A nanobody against a bacterial DUF2147 domain-containing protein

The starting design is a 126-residue nanobody that sits against the strands and loops of its target, a bacterial DUF2147 domain-containing protein, mainly through its CDR3 loop. All structures and outcomes here are computed predictions about the interface, not measurements. Numbering is sequential along each chain rather than antibody-style.

Target sequence: MIKSALTLSLGLLSLAAHAQMSPVGLWRSIDDESKQPKAEIRISQNAAGGLSGVVERSLQNNPNTEPNCNLCTDDRKDKPKIGMEIIRGGQQSDGKAVWEGGKILDPENGKNYSLRLTPIDGGKKLEVRGFIGAPILGRTQTWIRVQ

Starting design: EVQLVESGGGLVQPGGSLRLSCAASGFTSTLSDEIHWVRRAPGKGEELVARIRLKSGKTYYADSVKGRFTISADISKNTAYLQMNSLRVEDTAVYYCARTEIKENTGGAFPGPPHWGQGTLVTVSS

Here is the predicted structure of the unmutated complex.
Amino acid sequence: MIKSALTLSLGLLSLAAHAQMSPVGLWRSIDDESKQPKAEIRISQNAAGGLSGVVERSLQNNPNTEPNCNLCTDDRKDKPKIGMEIIRGGQQSDGKAVWEGGKILDPENGKNYSLRLTPIDGGKKLEVRGFIGAPILGRTQTWIRVQ
Amino acid sequence: EVQLVESGGGLVQPGGSLRLSCAASGFTSTLSDEIHWVRRAPGKGEELVARIRLKSGKTYYADSVKGRFTISADISKNTAYLQMNSLRVEDTAVYYCARTEIKENTGGAFPGPPHWGQGTLVTVSS
Repeated sequence: MIKSALTLSLGLLSLAAHAQMSPVGLWRSIDDESKQPKAEIRISQNAAGGLSGVVERSLQNNPNTEPNCNLCTDDRKDKPKIGMEIIRGGQQSDGKAVWEGGKILDPENGKNYSLRLTPIDGGKKLEVRGFIGAPILGRTQTWIRVQ
Repeated sequence: EVQLVESGGGLVQPGGSLRLSCAASGFTSTLSDEIHWVRRAPGKGEELVARIRLKSGKTYYADSVKGRFTISADISKNTAYLQMNSLRVEDTAVYYCARTEIKENTGGAFPGPPHWGQGTLVTVSS
């Protein structure tokens, strides 16, 4: 009884520490040139460890923006950009706080990019690196944790 | 057909200068592009040396070359340059230019598929 309670307490502390250094959560994306917030993306993780990122809302007030992904070529074609799953897959690299092998969709052009996610600053920020083919030519944005 | 051709490599003494050129052909409108210089030293991995976004003129330099190297572009000649001053033995490498189109998206700006040149050898040696 007392042993089980102590074990659970230590386990919860360990899980909380790993959750802080994790891409799971609600994130605010930031335009790397203008520094303006663009959207809020919720990243979750399935039982197999794969990630899913969904656009929960836009932070840009542009009434002339096309609301649907008309240039998408898969199951997301012609679907609303708000509520869309834009991050699919990815696995944590062994012994590192880095998630690789996933994809991020650009709903403006319908293209998928290879994705590397790295929580930084104690999990308060997320480095989001996108690339096609050559990781060295990739671009990194920093998203801010909301939740 | 899209092509990138590097030139200007060669043998130079430490403290010397070289100017590399990256001539592009087959590109149409290019203001949304970034041009990169990447080097690969013998027995070493790739290093991003410098980058310029053509639309804004915004540049990046690796710490190892800051203050010594300058990236520039002449859009009218469809050519990018890497001016390399105060060269050191550790700058010896094959230098490649690469060009990507940058697209803005919900999560930021990501590069499109890269186009690579063939590389030009720079040797810094007494």

Binder Phe110 lies against target Ile104, Tyr113, Gly130 and Gln141, while binder His36, Ala98, Pro114 and Trp116 surround target Leu137. Binder Glu34 and Arg53 form salt bridges with target Arg139 and Glu33, respectively. Each mutant is built on and compared with the best design so far, the parent sequence.

1. Is predicted binding lower or higher after changing glutamate 34 to isoleucine, alanine 98 to isoleucine and glycine 108 to phenylalanine? Much higher, and this mutant becomes the parent sequence. Where glycine made little contact, Phe108 nestles against target Ile86, Ile104, Asp106, Gln141 and Trp143, with backbone hydrogen bonds to Asp106 and Gln141. An aromatic ring plausibly suits this largely hydrophobic patch. Binder position 34 loses its salt bridge, Ile98 still meets target Leu137, and the pose shifts, so this mutant alone cannot assign credit.

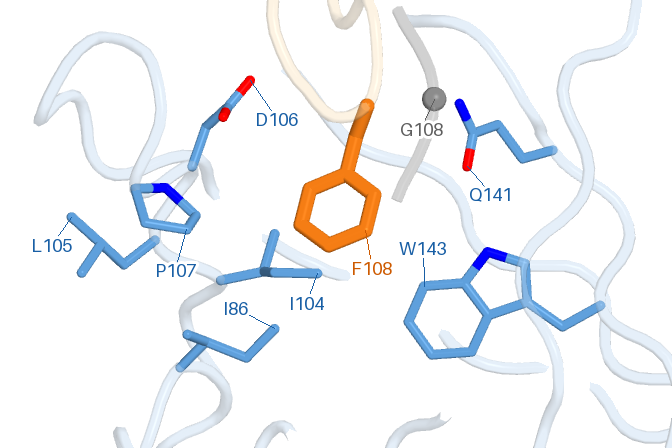
Glycine 108 to phenylalanine near target Ile86, Ile104 and Trp143, with the old side chain gray, the new orange and the target blue. Here and below, any dashes link polar atoms that lie close in one sampled model; only those that persist from model to model count as bonds in the text.

2. Does changing threonine 106 to serine and proline 111 to threonine leave predicted binding better or worse? Far worse, so neither is kept. In the parent sequence, Thr106 only grazes the target, while Pro111 rests on target Gly138 and Arg139. The mutant cannot be placed reliably. Losing proline's rigidity may unsettle the loop, but neither substitution is tested alone.

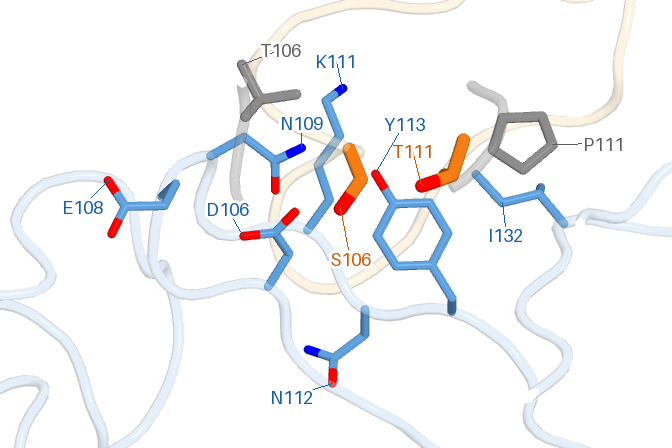
Threonine 106 to serine and proline 111 to threonine, overlaid on the parent's pose near target Asp106, Asn109 and Ile132.

3. Is a mutant with phenylalanine 110 to leucine and proline 113 to tyrosine expected to keep, gain or lose binding? It is likely to lose a great deal, and is dropped. Phe110 previously lay against target Ile104, Tyr113 and Gly130, and Pro113 against target Ile132. With no dependable model of the new complex, contacts cannot show which substitution is responsible.

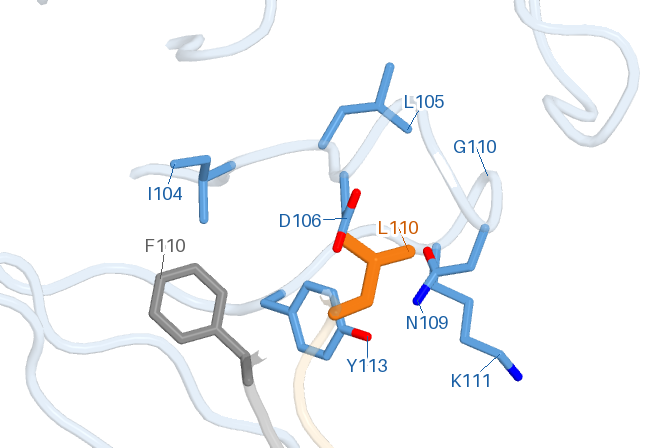
Phenylalanine 110 to leucine, overlaid on the parent's pose near target Ile104 and Tyr113.

4. Does returning phenylalanine 108 to glycine sacrifice predicted binding strength? Yes, severely, so Phe108 stays. Glycine gives up the patch around target Ile86, Ile104 and Trp143, along with the backbone hydrogen bonds there. A restored salt bridge from binder Arg53 to target Glu33 does not compensate. This single substitution identifies Phe108 as a major support of the modelled interface.

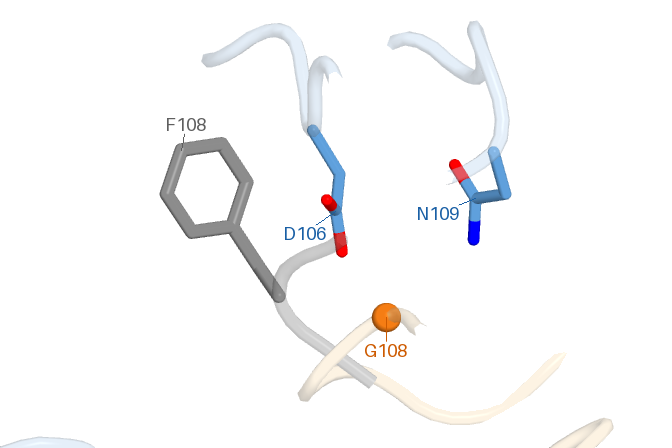
Phenylalanine 108 to glycine near target Asp106 and Asn109, with the parent overlaid on the mutant's pose.

5. Is modelled binding lower or higher with isoleucine 98 to alanine, glycine 107 to phenylalanine and phenylalanine 108 to isoleucine? Lower, and the parent sequence stands. Phe107 finds new contacts, including target Ala39, Val55 and Pro107, but Ile108 no longer reaches target Ile86 or Trp143, and Ala98 only brushes target Leu137. Thinner packing at those sites may outweigh the addition.

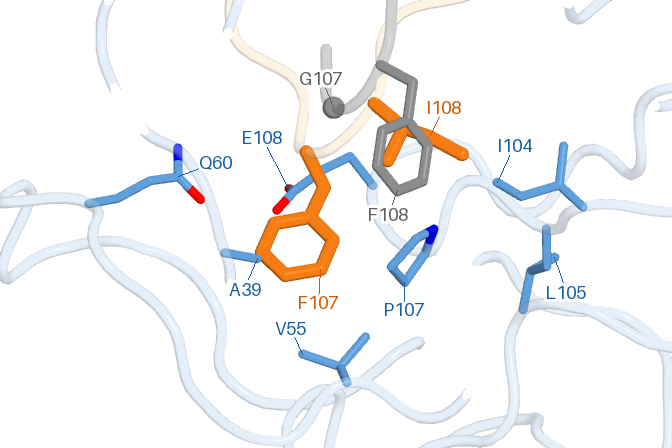
Glycine 107 to phenylalanine and phenylalanine 108 to isoleucine near target Ala39, Val55 and Ile104.

6. Do glutamate 104 to aspartate, phenylalanine 108 to glycine and phenylalanine 110 to isoleucine make predicted binding better or worse? Much worse, and none is retained. Binder Glu104 had little contact to lose, whereas both rings lay against target Ile104 and its surroundings. Their removal is the likely cause, although the mutant's placement is too uncertain to inspect.

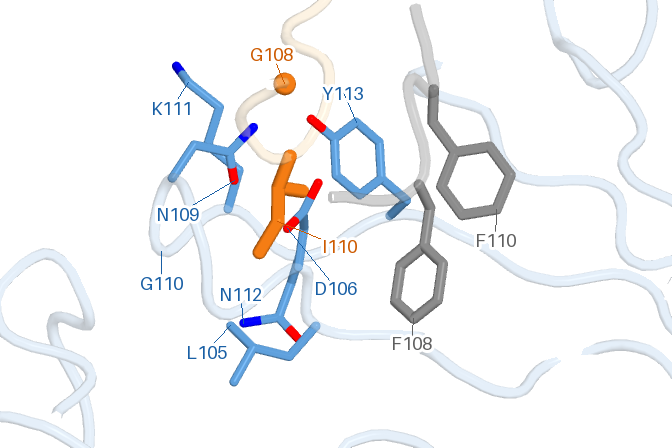
Phenylalanine 108 to glycine and phenylalanine 110 to isoleucine, overlaid on the parent's pose near target Asp106 and Tyr113.

7. Should we expect glycine 107 to leucine to keep, gain or lose binding? A gain is predicted, and Leu107 joins the parent sequence. Glycine offered a backbone hydrogen bond to target Lys38. Leucine instead presses against target Lys38, Ala39 and Pro107 and makes a backbone hydrogen bond to target Asp106. Its nonpolar side chain probably covers surface that glycine leaves bare. Binder Arg53 also regains its salt bridge.

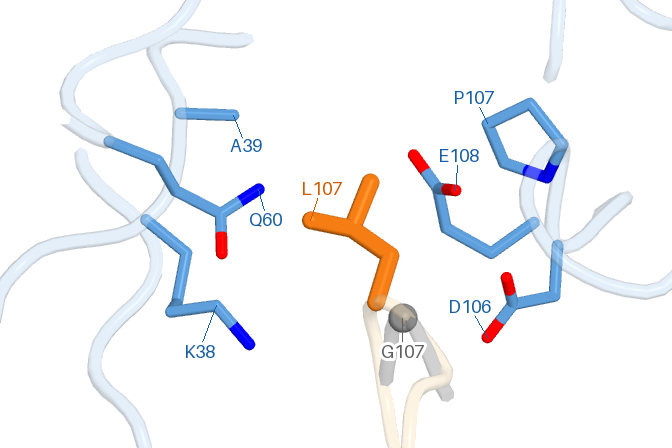
Glycine 107 to leucine near target Lys38, Ala39 and Pro107.

8. Does proline 113 to threonine sacrifice binding strength? No, predicted strength is about the same, and the parent sequence is unchanged. Proline leans on target Ile132, which threonine scarcely reaches, suggesting that this contact contributes little.

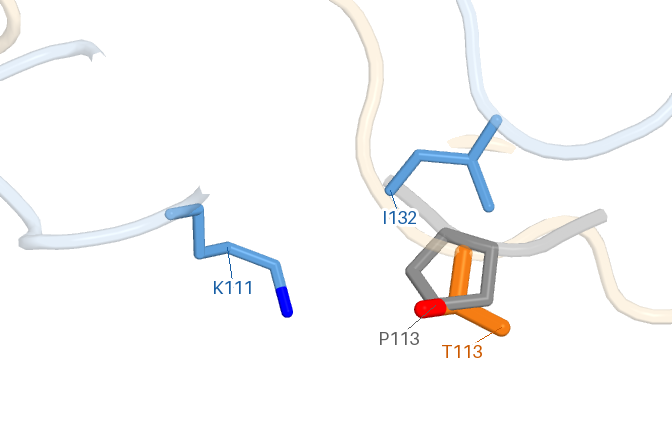
Proline 113 to threonine near target Lys111 and Ile132.

9. Is computed binding lower or higher after serine 29 to phenylalanine, lysine 103 to aspartate and threonine 106 to serine? Higher, and all three carry forward. Lys103 had no lasting contact, but Asp103 hydrogen-bonds to target Asn109 and forms a salt bridge with target Lys111. Position 29 makes no stable contact either way, and Ser106 loses threonine's packing against target Asn109. Placing a negative charge near a lysine is a plausible explanation, though not an isolated one.

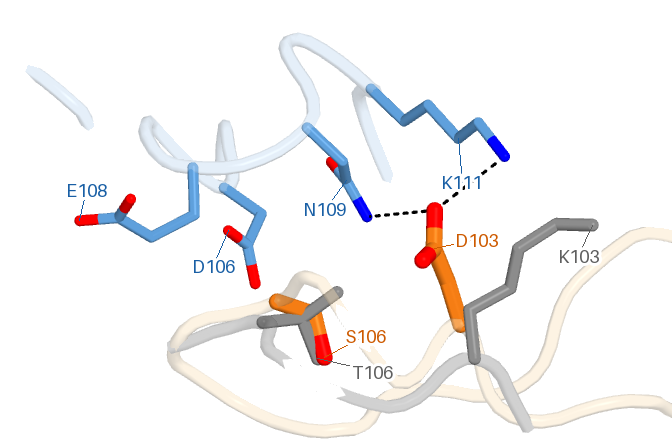
Lysine 103 to aspartate and threonine 106 to serine near target Asn109 and Lys111.

10. Does proline 114 to methionine leave modelled binding better or worse? Worse, so proline stays. Methionine still touches target Leu137 but trades target Ile132 for Gly133. Binder Val38 and Trp116 also lose their contacts with target Ile136 and Leu137, respectively. The longer, flexible side chain may disturb how this hydrophobic target loop meets the framework.

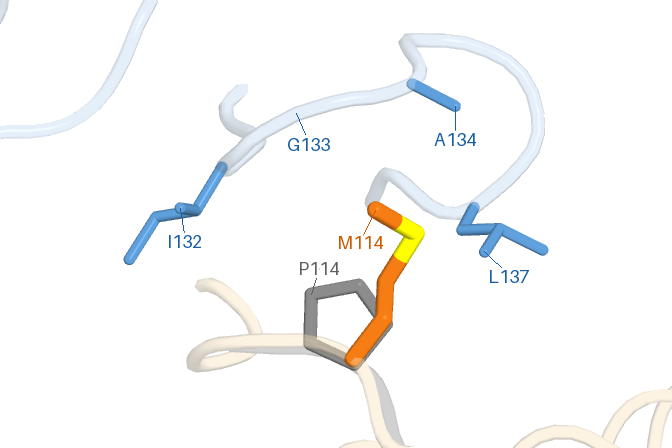
Proline 114 to methionine near target Ile132, Gly133 and Leu137.

11. Is phenylalanine 110 to serine expected to keep, gain or lose binding? A large loss is expected, and the mutant is set aside. Of target Ile104, Tyr113 and Gly130, serine reaches only Tyr113, and binder Asp103 loses its links to target Asn109 and Lys111. A small polar side chain apparently cannot replace the ring's broad nonpolar surface.

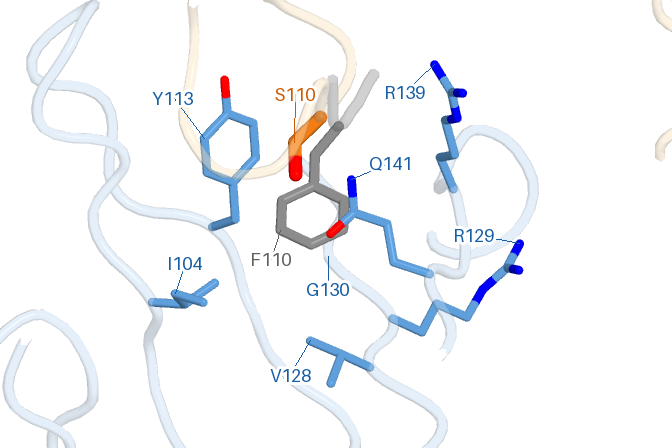
Phenylalanine 110 to serine near target Ile104, Tyr113 and Gly130.

12. Do isoleucine 98 to alanine and proline 113 to glutamate sacrifice binding strength? No, predicted strength improves, and both enter the parent sequence. Ala98 keeps contact with target Leu137, now joined by binder Thr100, while Glu113 largely lets go of target Ile132. Binder Arg51 no longer sits close to the similarly charged target Arg129. Repacking or reduced repulsion may help, but neither substitution can be credited alone.

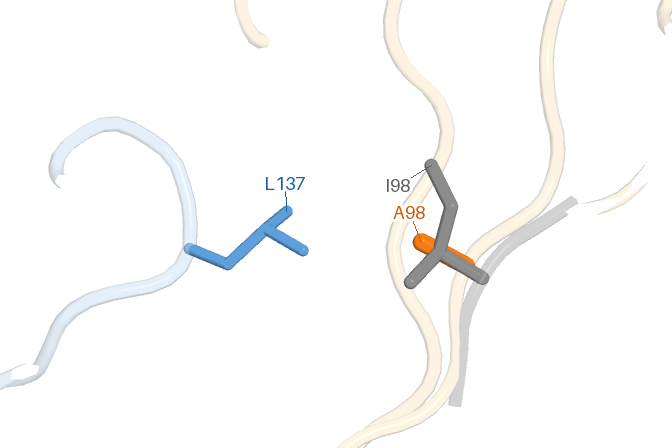
Isoleucine 98 to alanine beside target Leu137.

13. Is predicted binding lower or higher after asparagine 105 to aspartate? Neither; it is essentially the same, and Asn105 stays. Its hydrogen bond to the backbone of target Glu108 disappears in the mutant, as does the salt bridge from binder Asp103 to target Lys111. Neither link seems essential, which cautions against crediting that bridge for mutant 9.

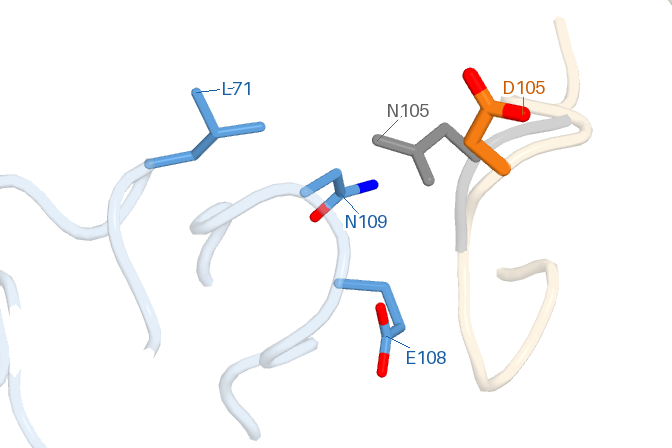
Asparagine 105 to aspartate near target Leu71, Glu108 and Asn109.

14. Do threonine 100 to alanine, phenylalanine 110 to leucine and glycine 112 to glutamate leave computed binding better or worse? Worse, so the parent sequence stands. Unlike glycine, Glu112 forms a salt bridge with target Lys111 and a hydrogen bond to target Tyr113, but binder Asp103 loses its own bridge. Ala100 loses target Leu137, and Leu110 loses target Ile104 and Arg139. The new polar contacts seem not to repay the lost packing.

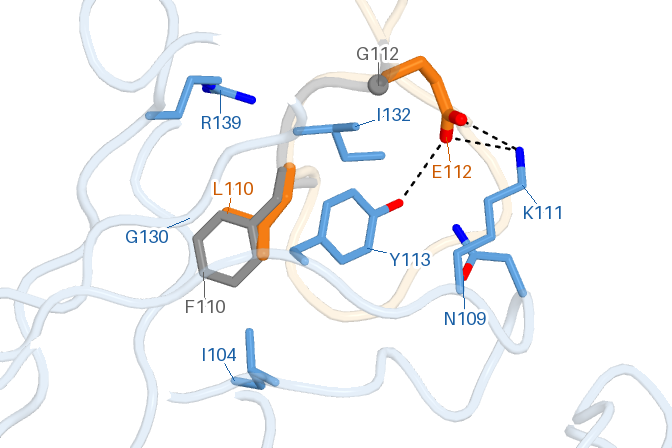
Phenylalanine 110 to leucine and glycine 112 to glutamate near target Ile104, Lys111 and Tyr113.

15. Is a mutant with serine 56 to isoleucine, phenylalanine 110 to tyrosine and proline 111 to glutamine expected to keep, gain or lose binding? It is predicted to lose heavily, and is not kept. Tyr110 leaves target Ile104, Tyr113 and Gly130 and lies on Gly138 and Arg139, where binder Pro111 had rested. Gln111 merely skims target Ile132, and position 56 has little contact in either form. The added hydroxyl may fit poorly, or the loop may need its proline.

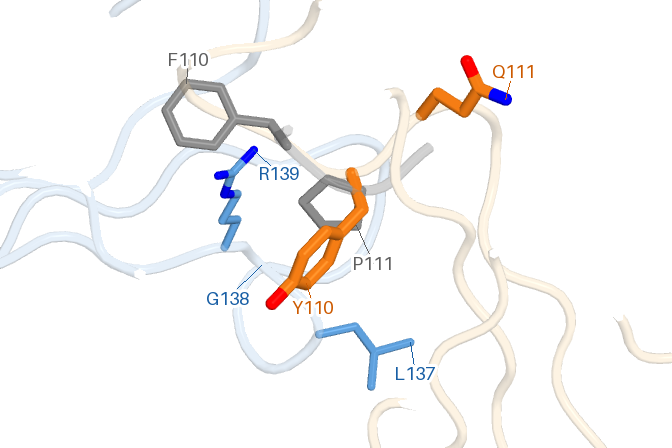
Phenylalanine 110 to tyrosine and proline 111 to glutamine near target Gly138 and Arg139, with the parent overlaid on the mutant's pose.

The best design is mutant 12, which has a confidently modelled interface and is predicted to bind far better than the start. It differs from the start by Phe29, Ile34, Asp103, Ser106, Leu107, Phe108 and Glu113.

Final design: EVQLVESGGGLVQPGGSLRLSCAASGFTFTLSDIIHWVRRAPGKGEELVARIRLKSGKTYYADSVKGRFTISADISKNTAYLQMNSLRVEDTAVYYCARTEIDENSLFAFPGEPHWGQGTLVTVSS

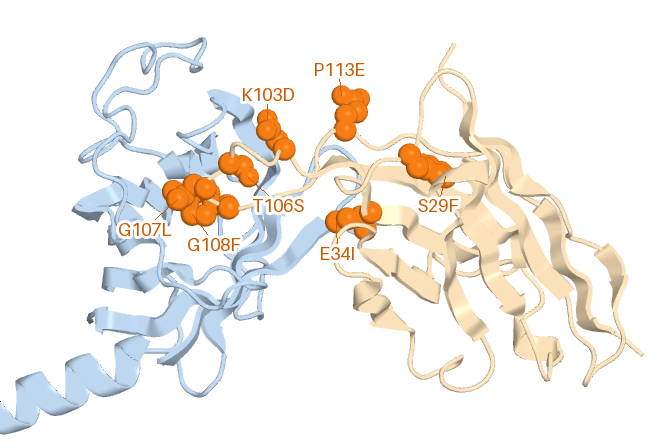
The final complex, with the target pale blue, the binder pale orange and side chains that differ from the start as orange spheres.

Against this target, the predictions favor a hydrophobic core in CDR3: phenylalanine at 108 for target Ile86, Ile104 and Trp143, phenylalanine at 110 for target Ile104, Tyr113 and Gly130, and leucine at 107 for target Lys38 and Pro107. They also favor binder Pro114, which meets target Leu137 alongside binder Ala98, Thr100 and Trp116. Support for binder Pro111 and Asp103 is less direct, coming only from combined substitutions, while positions 105 and 113 tolerate some polar replacements. The predictions argue against shrinking either phenylalanine, putting methionine at 114, or trading hydrophobic packing for polar contacts.